# Fitting a nanobody to a helix and its neighbouring loops on sialate O-acetylesterase

The site on this target, a sialate O-acetylesterase from Verrucomicrobiae, poses an awkward chemical problem. A helical stretch offers mostly leucine and small alanines, bordered by lysines and glutamates, and the adjoining loops expose polar backbone. A binder has to cover a nonpolar surface without stranding charges or hydrogen-bonding groups away from water.

The target sequence, which may be one domain of the enzyme, is: MKTRAQFLTFLTFAVLATTCVSQVQAQGGKTPDVVFLFIGQSNMAGRAAIEAEDEGVIPGALLWNIGEKKWEPAEAPFNRYSPHRKELSMQRLNPGPSFAKAWLAANPGKTIGIVCSVRGGTKIEEWEKGREKPFPLYDSAIAATKEALAAGGAKLGGILWHQGEGNSGAAAAYPEKLSRLVETLRQEFGNPALPFVFGQIGQWNPDYAAFNTMIVEQPARIPHSACVRTDGLTNIDDAHFDSKSQRELGRRYFDAWKSLQ

The starting nanobody (VHH) is: QVQLQESGGGLVEAGGSLRLSCLGSGLTSRFFAMGWFRQAPGKEREFVASILWSDGSTNYADSVKGRFTISRDNAKNTVYLQMSSLKPEDTAVYYCAGVSGNAWQVWGQGTQVTVSS

This is the structural model for those sequences.
Amino acid sequence: MKTRAQFLTFLTFAVLATTCVSQVQAQGGKTPDVVFLFIGQSNMAGRAAIEAEDEGVIPGALLWNIGEKKWEPAEAPFNRYSPHRKELSMQRLNPGPSFAKAWLAANPGKTIGIVCSVRGGTKIEEWEKGREKPFPLYDSAIAATKEALAAGGAKLGGILWHQGEGNSGAAAAYPEKLSRLVETLRQEFGNPALPFVFGQIGQWNPDYAAFNTMIVEQPARIPHSACVRTDGLTNIDDAHFDSKSQRELGRRYFDAWKSLQ
Amino acid sequence: QVQLQESGGGLVEAGGSLRLSCLGSGLTSRFFAMGWFRQAPGKEREFVASILWSDGSTNYADSVKGRFTISRDNAKNTVYLQMSSLKPEDTAVYYCAGVSGNAWQVWGQGTQVTVSS
Repeated sequence: MKTRAQFLTFLTFAVLATTCVSQVQAQGGKTPDVVFLFIGQSNMAGRAAIEAEDEGVIPGALLWNIGEKKWEPAEAPFNRYSPHRKELSMQRLNPGPSFAKAWLAANPGKTIGIVCSVRGGTKIEEWEKGREKPFPLYDSAIAATKEALAAGGAKLGGILWHQGEGNSGAAAAYPEKLSRLVETLRQEFGNPALPFVFGQIGQWNPDYAAFNTMIVEQPARIPHSACVRTDGLTNIDDAHFDSKSQRELGRRYFDAWKSLQ
Repeated sequence: QVQLQESGGGLVEAGGSLRLSCLGSGLTSRFFAMGWFRQAPGKEREFVASILWSDGSTNYADSVKGRFTISRDNAKNTVYLQMSSLKPEDTAVYYCAGVSGNAWQVWGQGTQVTVSS
């Protein structure tokens, strides 16, 4: 009996060790169960500092390497492979890492994939299909996402958009442009119910007030969409969220996405 | 409407070769990629290889890179997986699949590949 128990105990430890090794290897060689596309301007590109708590590989998250066309273990900065701007100082902390962590906590044993194709300093008009200046932003994001799906990303689970600072002076014109962007994205992926999540911009800047009032109304115009509020979030400058707020923004993006499920 | 049918599986010795075929019927032009997944007993289904419909570019899982080759025949609406240097670890049911819209949505019934040591 004691000899059998010791044998069973050693087999149990061996099985547990094998299981741990298998999970680590599967994570390194897995493809995503769901893919998310991140697009927008500088707050989605990432201007906030990457702090110690943001460092390192996120277990269960994969980042699409746009240049090498492969999935790799995800770590901040998530916008590092954007073809639109190469300087890493312009691609720091964005909402991606905290969104991924929130998704993984809600989906144990599953793998999330991130495609991040963002450029700061852009207006929504520059994201229209077929626009070439300053860069083919829409077309590049679509191509990267289709390549990521073709490389084994099981499905596109949603599109996360953060942009509006460049359009804050013309807030009344934004609703039609946002609706049109969403329509073309959904047509591109053949899914009229594709989840689309977007957000308010900084509340601390009074020049953004008209935009922030308008943007929270847009889910009533765009089915299967949700708007993230930015109440209580804080800044590093007139336009950009600080690191604490970027982490909270990612959690709020996840909650908004989840509400569409 | 779209159906995928795999063929070419079987038993092969380690180091051997097999060629899998996937015949598409229906409106496969709605796919932007087709490819192969596999599922070994007790494991999750995993990506093997794919080919983009638009330009023929290919993707491979690291575990098969250099040993497997995906190709297509546009005239026959068929995708192939040439498997060489097969290992016992390649033993699985192999599924052909297509990406339509935003997901890998269309799947074949699967074909068994068994690699004996």

All structures and outcomes here come from computational prediction rather than measurement, so real binding may differ. Numbering is sequential along each chain and follows no antibody scheme.

In the starting model, the nanobody's Phe32, Ala33, Leu52 and Asn59 sit against the target helix between Lys146 and Ala151, while its Ser50 hydrogen-bonds to the backbone of target Ala150. Framework Phe47 covers target Thr31, Ala151 and Gly152. In CDR3, Asn102 and Trp104 hydrogen-bond to the target's main chain.

Every mutation is in the nanobody. Each trial is built on and compared with the reference, meaning the best design so far, which at first is the starting design.

## Trial 1: p.Asn59Asp

With p.Asn59Asp, the design scores far below the reference. Asn59, in CDR2, rests against target Ala151, but the aspartate variant cannot be placed reliably on the target, so there are no new contacts to read. The two side chains are almost the same size, which points to charge as the likely problem. A carboxylate is costly to strip of water, and an alanine methyl group offers nothing in return.

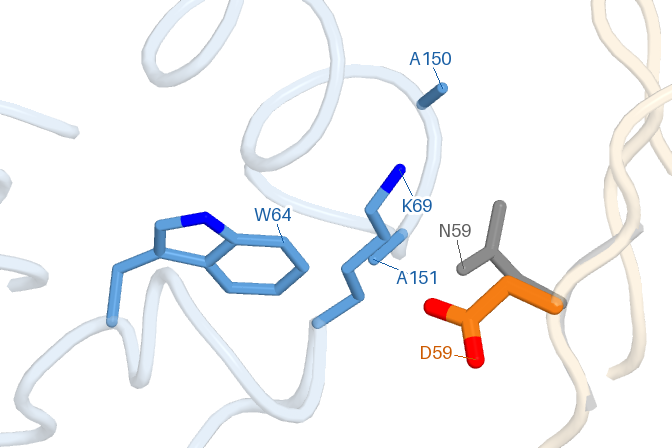
The p.Asn59Asp variant is laid onto the earlier pose near target Trp64, Lys69, Ala150 and Ala151, with the old side chain gray, the new one orange and target residues blue. Only one of the repeated predictions is pictured each time, with dashes for its possible hydrogen bonds; the text follows the consensus of the predictions, so the two can differ.

## Trial 2: p.Phe32Tyr + p.Asn59Phe

The pair p.Phe32Tyr + p.Asn59Phe scores far above the reference and takes its place. In CDR1, Tyr32 keeps the contact with target Lys146 but gives up the one with Leu149. Phe59 reaches much further than asparagine did, touching target Trp64, Lys69 and Ala150 as well as Ala151. Meanwhile, the nanobody's Leu52 loses its contact with target Ala150.

A broad ring plausibly suits position 59 because it can cover the helix alanines and reach the neighbouring strand residues at once. Since the mutations arrive together, though, this trial cannot divide the credit.

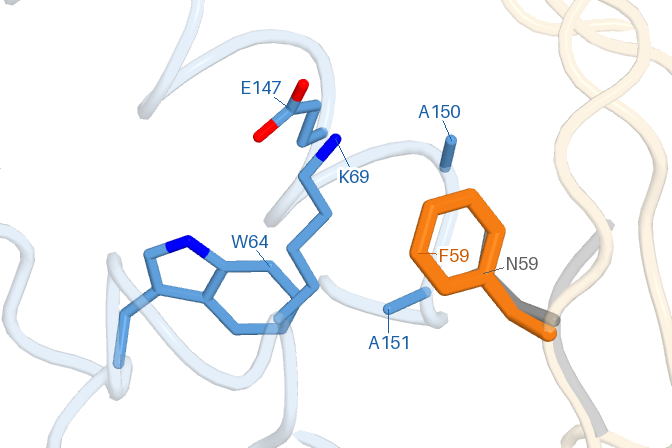
A close-up of p.Asn59Phe shows target Trp64, Lys69, Glu147, Ala150 and Ala151.

## Trial 3: p.Asn102Gly

The p.Asn102Gly variant scores far below the reference. Asn102, in CDR3, forms main-chain hydrogen bonds with the backbone of target Leu156 and Phe189, and its side chain adds another to the Leu156 backbone. Glycine keeps the main-chain bonds but has no amide to make the extra one.

Losing that bond, perhaps along with some loop rigidity, is the likely cost. A new contact between Phe59 and target Glu147 does not compensate, nor does relief of the like-charge approach between the nanobody's Glu44 and target Asp33.

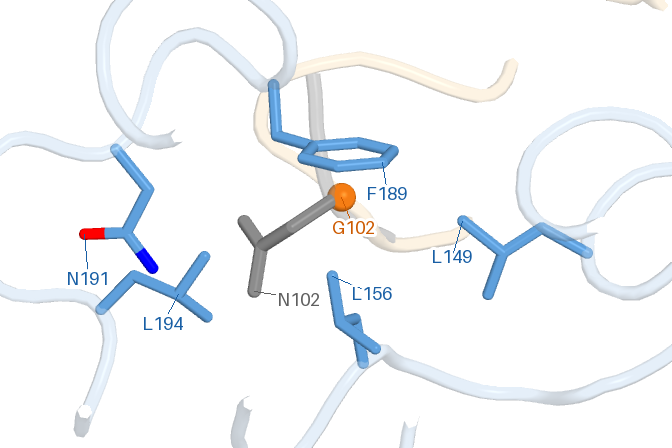
The p.Asn102Gly site is shown with target Leu149, Leu156, Phe189, Asn191 and Leu194.

## Trial 4: p.Val99Ile + p.Asn102Gly

Together, p.Val99Ile + p.Asn102Gly score far below the reference. Val99, in CDR3, only grazes target Leu149, whereas isoleucine settles against both Leu149 and Ala150. Gly102 again lacks the side-chain bond to target Leu156. Among other shifts, the nanobody's Phe59 trades target Trp64 for Glu147, and its Glu44 loses a salt bridge to target Lys30.

The glycine causes a large drop by itself, so it could account for this one. The isoleucine's own effect cannot be judged from this pair.

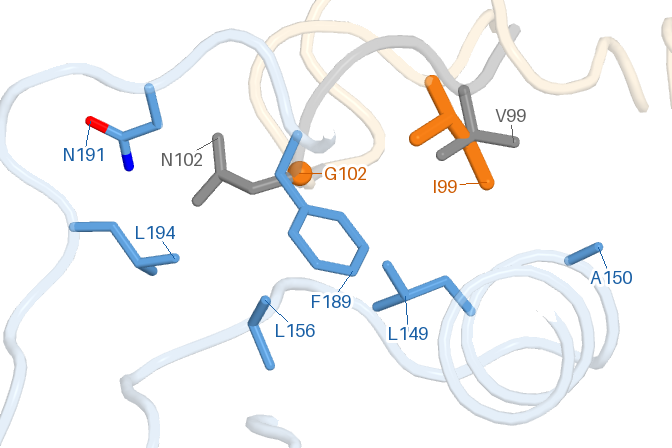
The p.Val99Ile + p.Asn102Gly sites are shown with target Leu149, Ala150, Leu156, Phe189, Asn191 and Leu194.

## Trial 5: p.Phe59Met

With p.Phe59Met, the design scores below the reference. Methionine still touches target Lys69, Ala150 and Ala151 and picks up Glu147, but it loses Trp64. Being hydrophobic is apparently not the whole requirement here. A flat, rigid ring may meet the tryptophan and cover the helix better than a flexible thioether chain can.

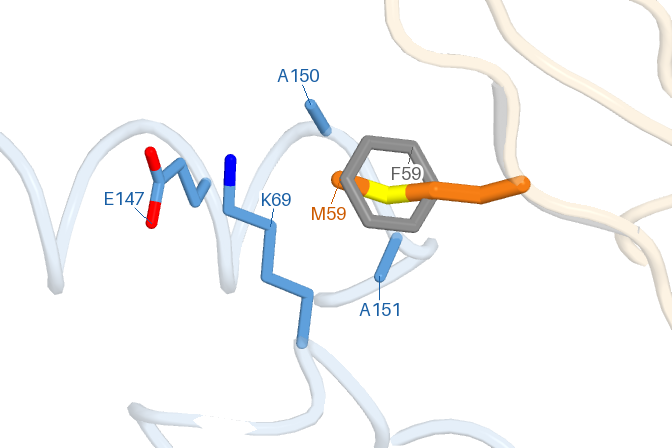
For p.Phe59Met, the old binder is laid onto the new pose beside target Lys69, Glu147, Ala150 and Ala151.

## Trial 6: p.Ala103Glu

The p.Ala103Glu variant scores above the reference and is carried forward. Both the old and the new CDR3 side chain lie against target Lys155, and the neighbouring Asn102 gains a contact with target Asn191.

Glutamate can run its methylene groups along a lysine while bringing an opposite charge nearby, which may explain the gain. The model shows no salt bridge between them, however, so the electrostatic benefit is an inference.

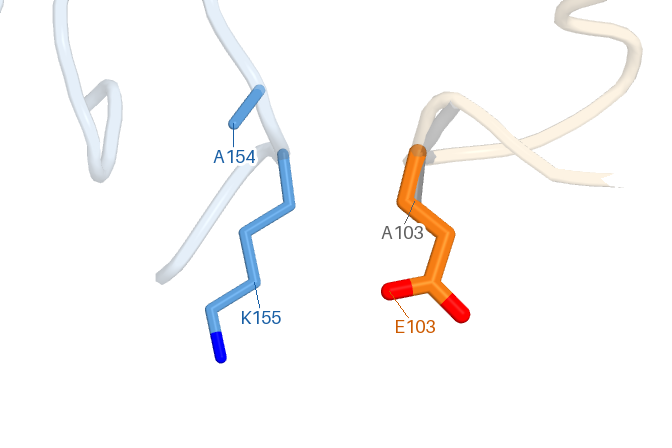
A close-up of p.Ala103Glu includes target Ala154 and Lys155.

## Trial 7: p.Phe59Asn

Reverting position 59 with p.Phe59Asn gives a design that scores below the reference. Phenylalanine spans target Trp64, Ala150 and Ala151, while asparagine reaches only Ala151. The nanobody's Leu52 regains target Ala150, and its Trp104 loses side-chain packing with target Leu149.

Because Tyr32 stays in place, this trial isolates a benefit from Phe59, most likely its wider nonpolar coverage.

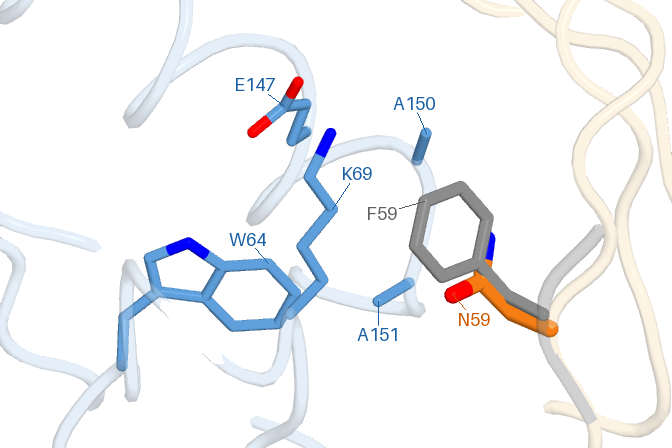
The p.Phe59Asn reversion is shown among target Trp64, Lys69, Glu147, Ala150 and Ala151.

## Trial 8: p.Val99Ile

On its own, p.Val99Ile scores above the reference and becomes the new one. Valine has no consistent target contact in this background, and isoleucine's extra carbon brings it up against target Leu149. Trp104 gives up its own packing against that leucine, yet the exchange is favorable overall, probably because the longer aliphatic side chain closes a small gap.

The same mutation was part of the low-scoring pair in trial 4, a reminder that a damaging partner can hide a useful change.

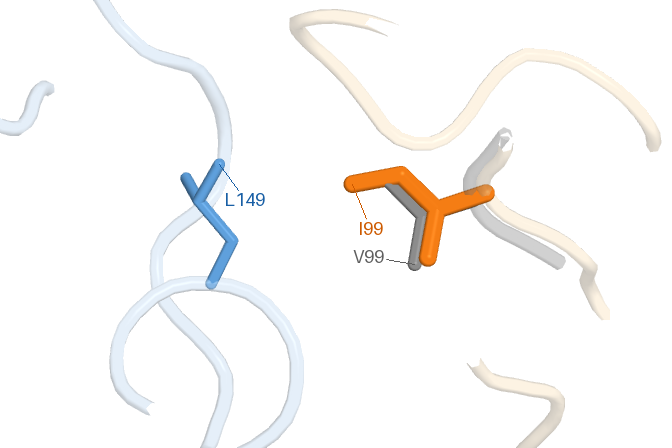
The p.Val99Ile site is shown next to target Leu149.

## Trial 9: p.Glu103Leu

With p.Glu103Leu, the design scores far below the reference. Leucine touches target Lys155 just as glutamate does, so the contacts alone do not explain the drop. Loss of the complementary charge may contribute, but uncharged alanine trailed glutamate by a smaller margin. Leucine's branched, greasy bulk may therefore carry a cost of its own beside the lysine.

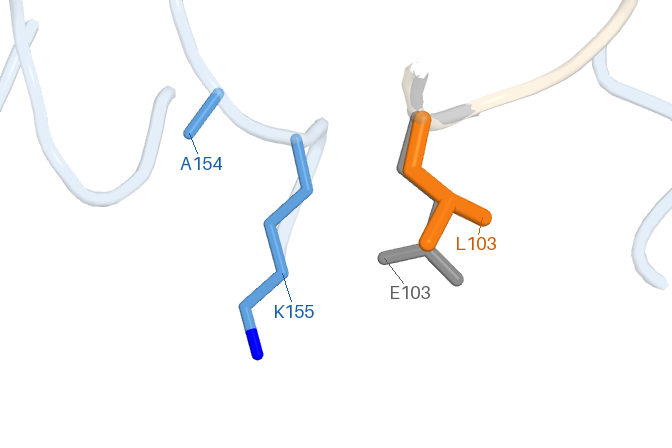
A close-up of p.Glu103Leu shows target Ala154 and Lys155.

## Trial 10: p.Ser50Ala

The p.Ser50Ala variant scores far below the reference. Ser50, in CDR2, hydrogen-bonds to the backbone of target Ala150, and alanine lacks the hydroxyl needed to do so. The nanobody is modelled in a different pose, with Ala50 against target Pro192.

That contact belongs to another arrangement and is no local replacement for the bond. The shift suggests that this small polar group helps hold the nanobody in register on the helix.

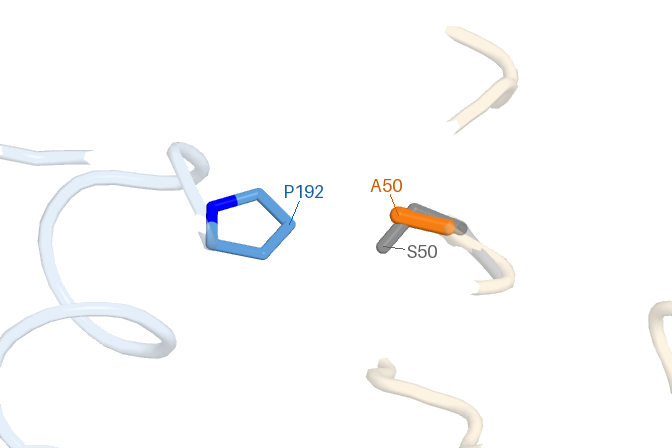
For p.Ser50Ala, the old binder is laid onto the new pose, with target Pro192 drawn.

## Trial 11: p.Tyr32Phe + p.Phe59Asn

The double reversion p.Tyr32Phe + p.Phe59Asn scores below the reference. Phe32 recovers target Leu149 alongside Lys146, but Asn59 retains only Ala151, giving up Trp64, Glu147 and Ala150. The nanobody's Asp55 loses both its salt bridge to target Lys69 and its unfavorable proximity to Glu147. New contacts from Glu44 to target Lys110 and from Leu52 to target Ala150 do not make up the difference.

The result resembles that of reverting position 59 alone, so it does not establish a separate benefit for the Tyr32 hydroxyl.

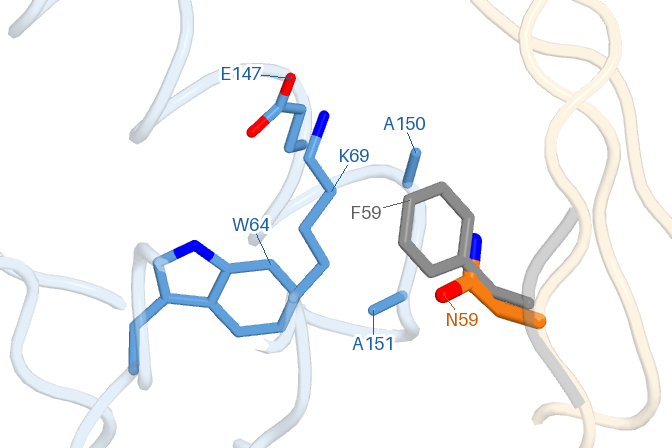
The p.Phe59Asn part of the pair is shown with target Trp64, Lys69, Glu147, Ala150 and Ala151.

## Trial 12: p.Ser57Gly

The p.Ser57Gly variant scores about level with the reference, which is kept. Ser57, in CDR2, only brushes target Lys69, and glycine makes no lasting contact. Nearby Asp55 again loses both the attraction to target Lys69 and the repulsion from Glu147. These changes may offset each other, or this edge of the interface may simply contribute little.

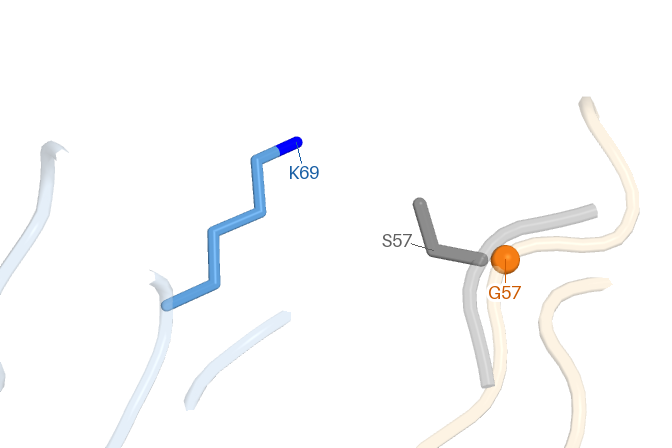
The p.Ser57Gly site is shown beside target Lys69.

## Trial 13: p.Ile99Leu

With p.Ile99Leu, the design scores much the same as the reference, so isoleucine stays. Leucine keeps the contact with target Leu149 and adds Ala150, while the nanobody's Ala33 loses its contact with that alanine. Coverage seems to be redistributed rather than increased. Position 99 apparently cares more about reaching the helix than about where the side chain branches.

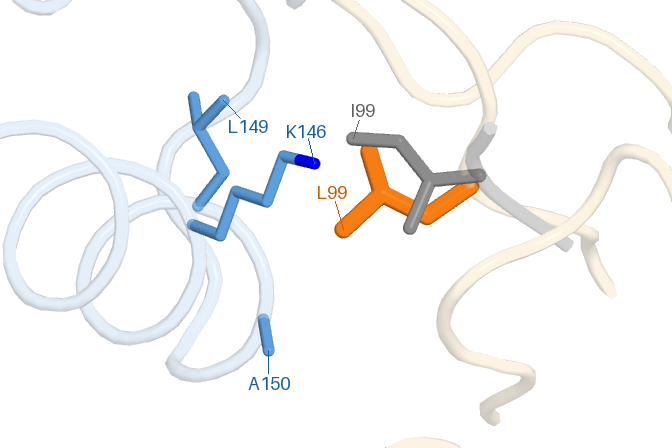
A close-up of p.Ile99Leu includes target Lys146, Leu149 and Ala150.

## Trial 14: p.Ser50Asn + p.Leu52Phe

The combination p.Ser50Asn + p.Leu52Phe scores far below the reference. Before the change, Ser50 bonds to the backbone of target Ala150, and Leu52 lightly touches target Lys146, Glu147 and Ala150. Afterwards, the model finds no dependable placement for the nanobody.

Both CDR2 side chains grow, so crowding against the helix is plausible, and asparagine may not reproduce serine's hydrogen-bond geometry. Neither mutation is tested alone, so the blame cannot be assigned.

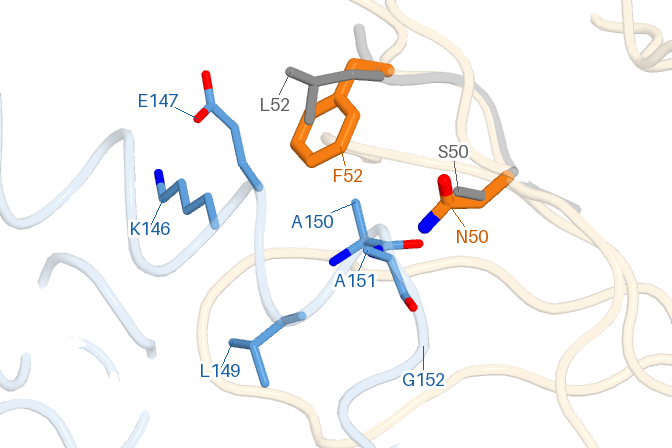
The p.Ser50Asn + p.Leu52Phe variant is laid onto the earlier pose beside target Lys146, Glu147, Leu149, Ala150, Ala151 and Gly152.

## Trial 15: p.Tyr32Glu

With p.Tyr32Glu, the design scores far below the reference. Tyr32 lies against target Lys146, but the glutamate variant yields no trustworthy complex to inspect. An acid might seem a natural partner for lysine, yet both phenylalanine and tyrosine support a pose here. That suggests the position relies on a ring lying along the lysine's hydrocarbon chain, which a carboxylate cannot replace.

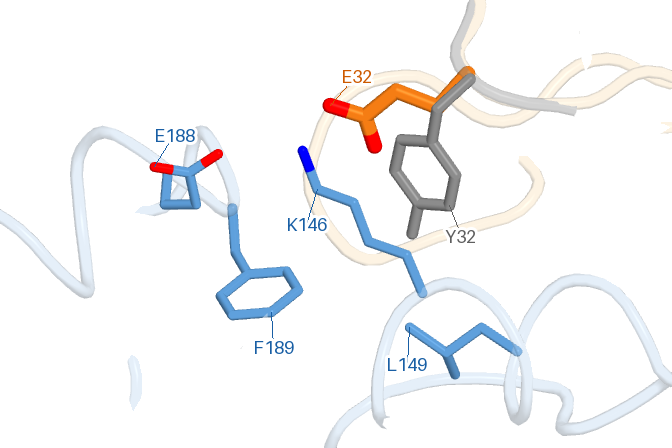
The p.Tyr32Glu variant is laid onto the earlier pose near target Lys146, Leu149, Glu188 and Phe189.

## The resulting design

The best design is the reference established in trial 8, carrying p.Phe32Tyr + p.Asn59Phe + p.Val99Ile + p.Ala103Glu. It scores far above the starting design, and its interface is predicted with confidence.

Its sequence is: QVQLQESGGGLVEAGGSLRLSCLGSGLTSRFYAMGWFRQAPGKEREFVASILWSDGSTFYADSVKGRFTISRDNAKNTVYLQMSSLKPEDTAVYYCAGISGNEWQVWGQGTQVTVSS

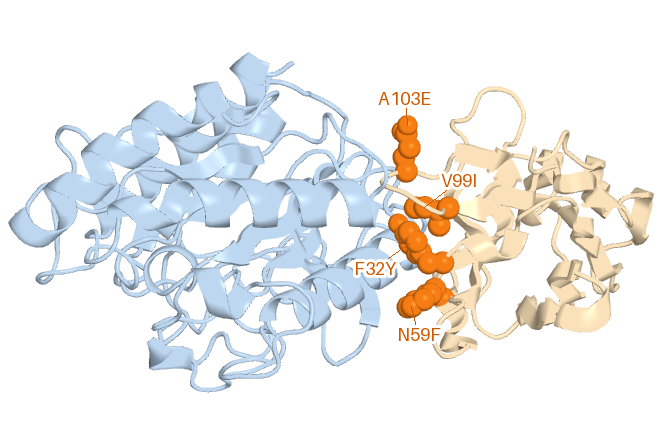
The whole final complex is shown with the target pale blue, the binder pale orange and the side chains that differ from the start as orange spheres.

## What this target wants from a binder

The predictions favor nonpolar coverage of the target helix around Leu149, Ala150 and Ala151. On the nanobody, that means phenylalanine at 59, which also reaches target Trp64, and isoleucine or leucine at 99. Position 32 appears to need an aromatic ring against target Lys146, with no clear preference between tyrosine and phenylalanine. The nanobody's Ala33, Phe47 and Trp104 also line the modelled interface, although no trial tests them.

The predictions also favor precise polar contacts: Ser50 to the backbone of target Ala150, and Asn102 to the backbone of target Leu156 and Phe189. Glutamate is the preferred residue tried at 103, beside target Lys155, while position 57 tolerates serine or glycine.

The changes to avoid, on these predictions, are an acid at 32 or 59, leucine at 103, removal of the hydrogen-bonding side chain at 50 or 102, and enlarging 50 and 52 together. A lysine on the target is not reason enough to add a negative charge, since glutamate is favored beside Lys155 and strongly disfavored beside Lys146.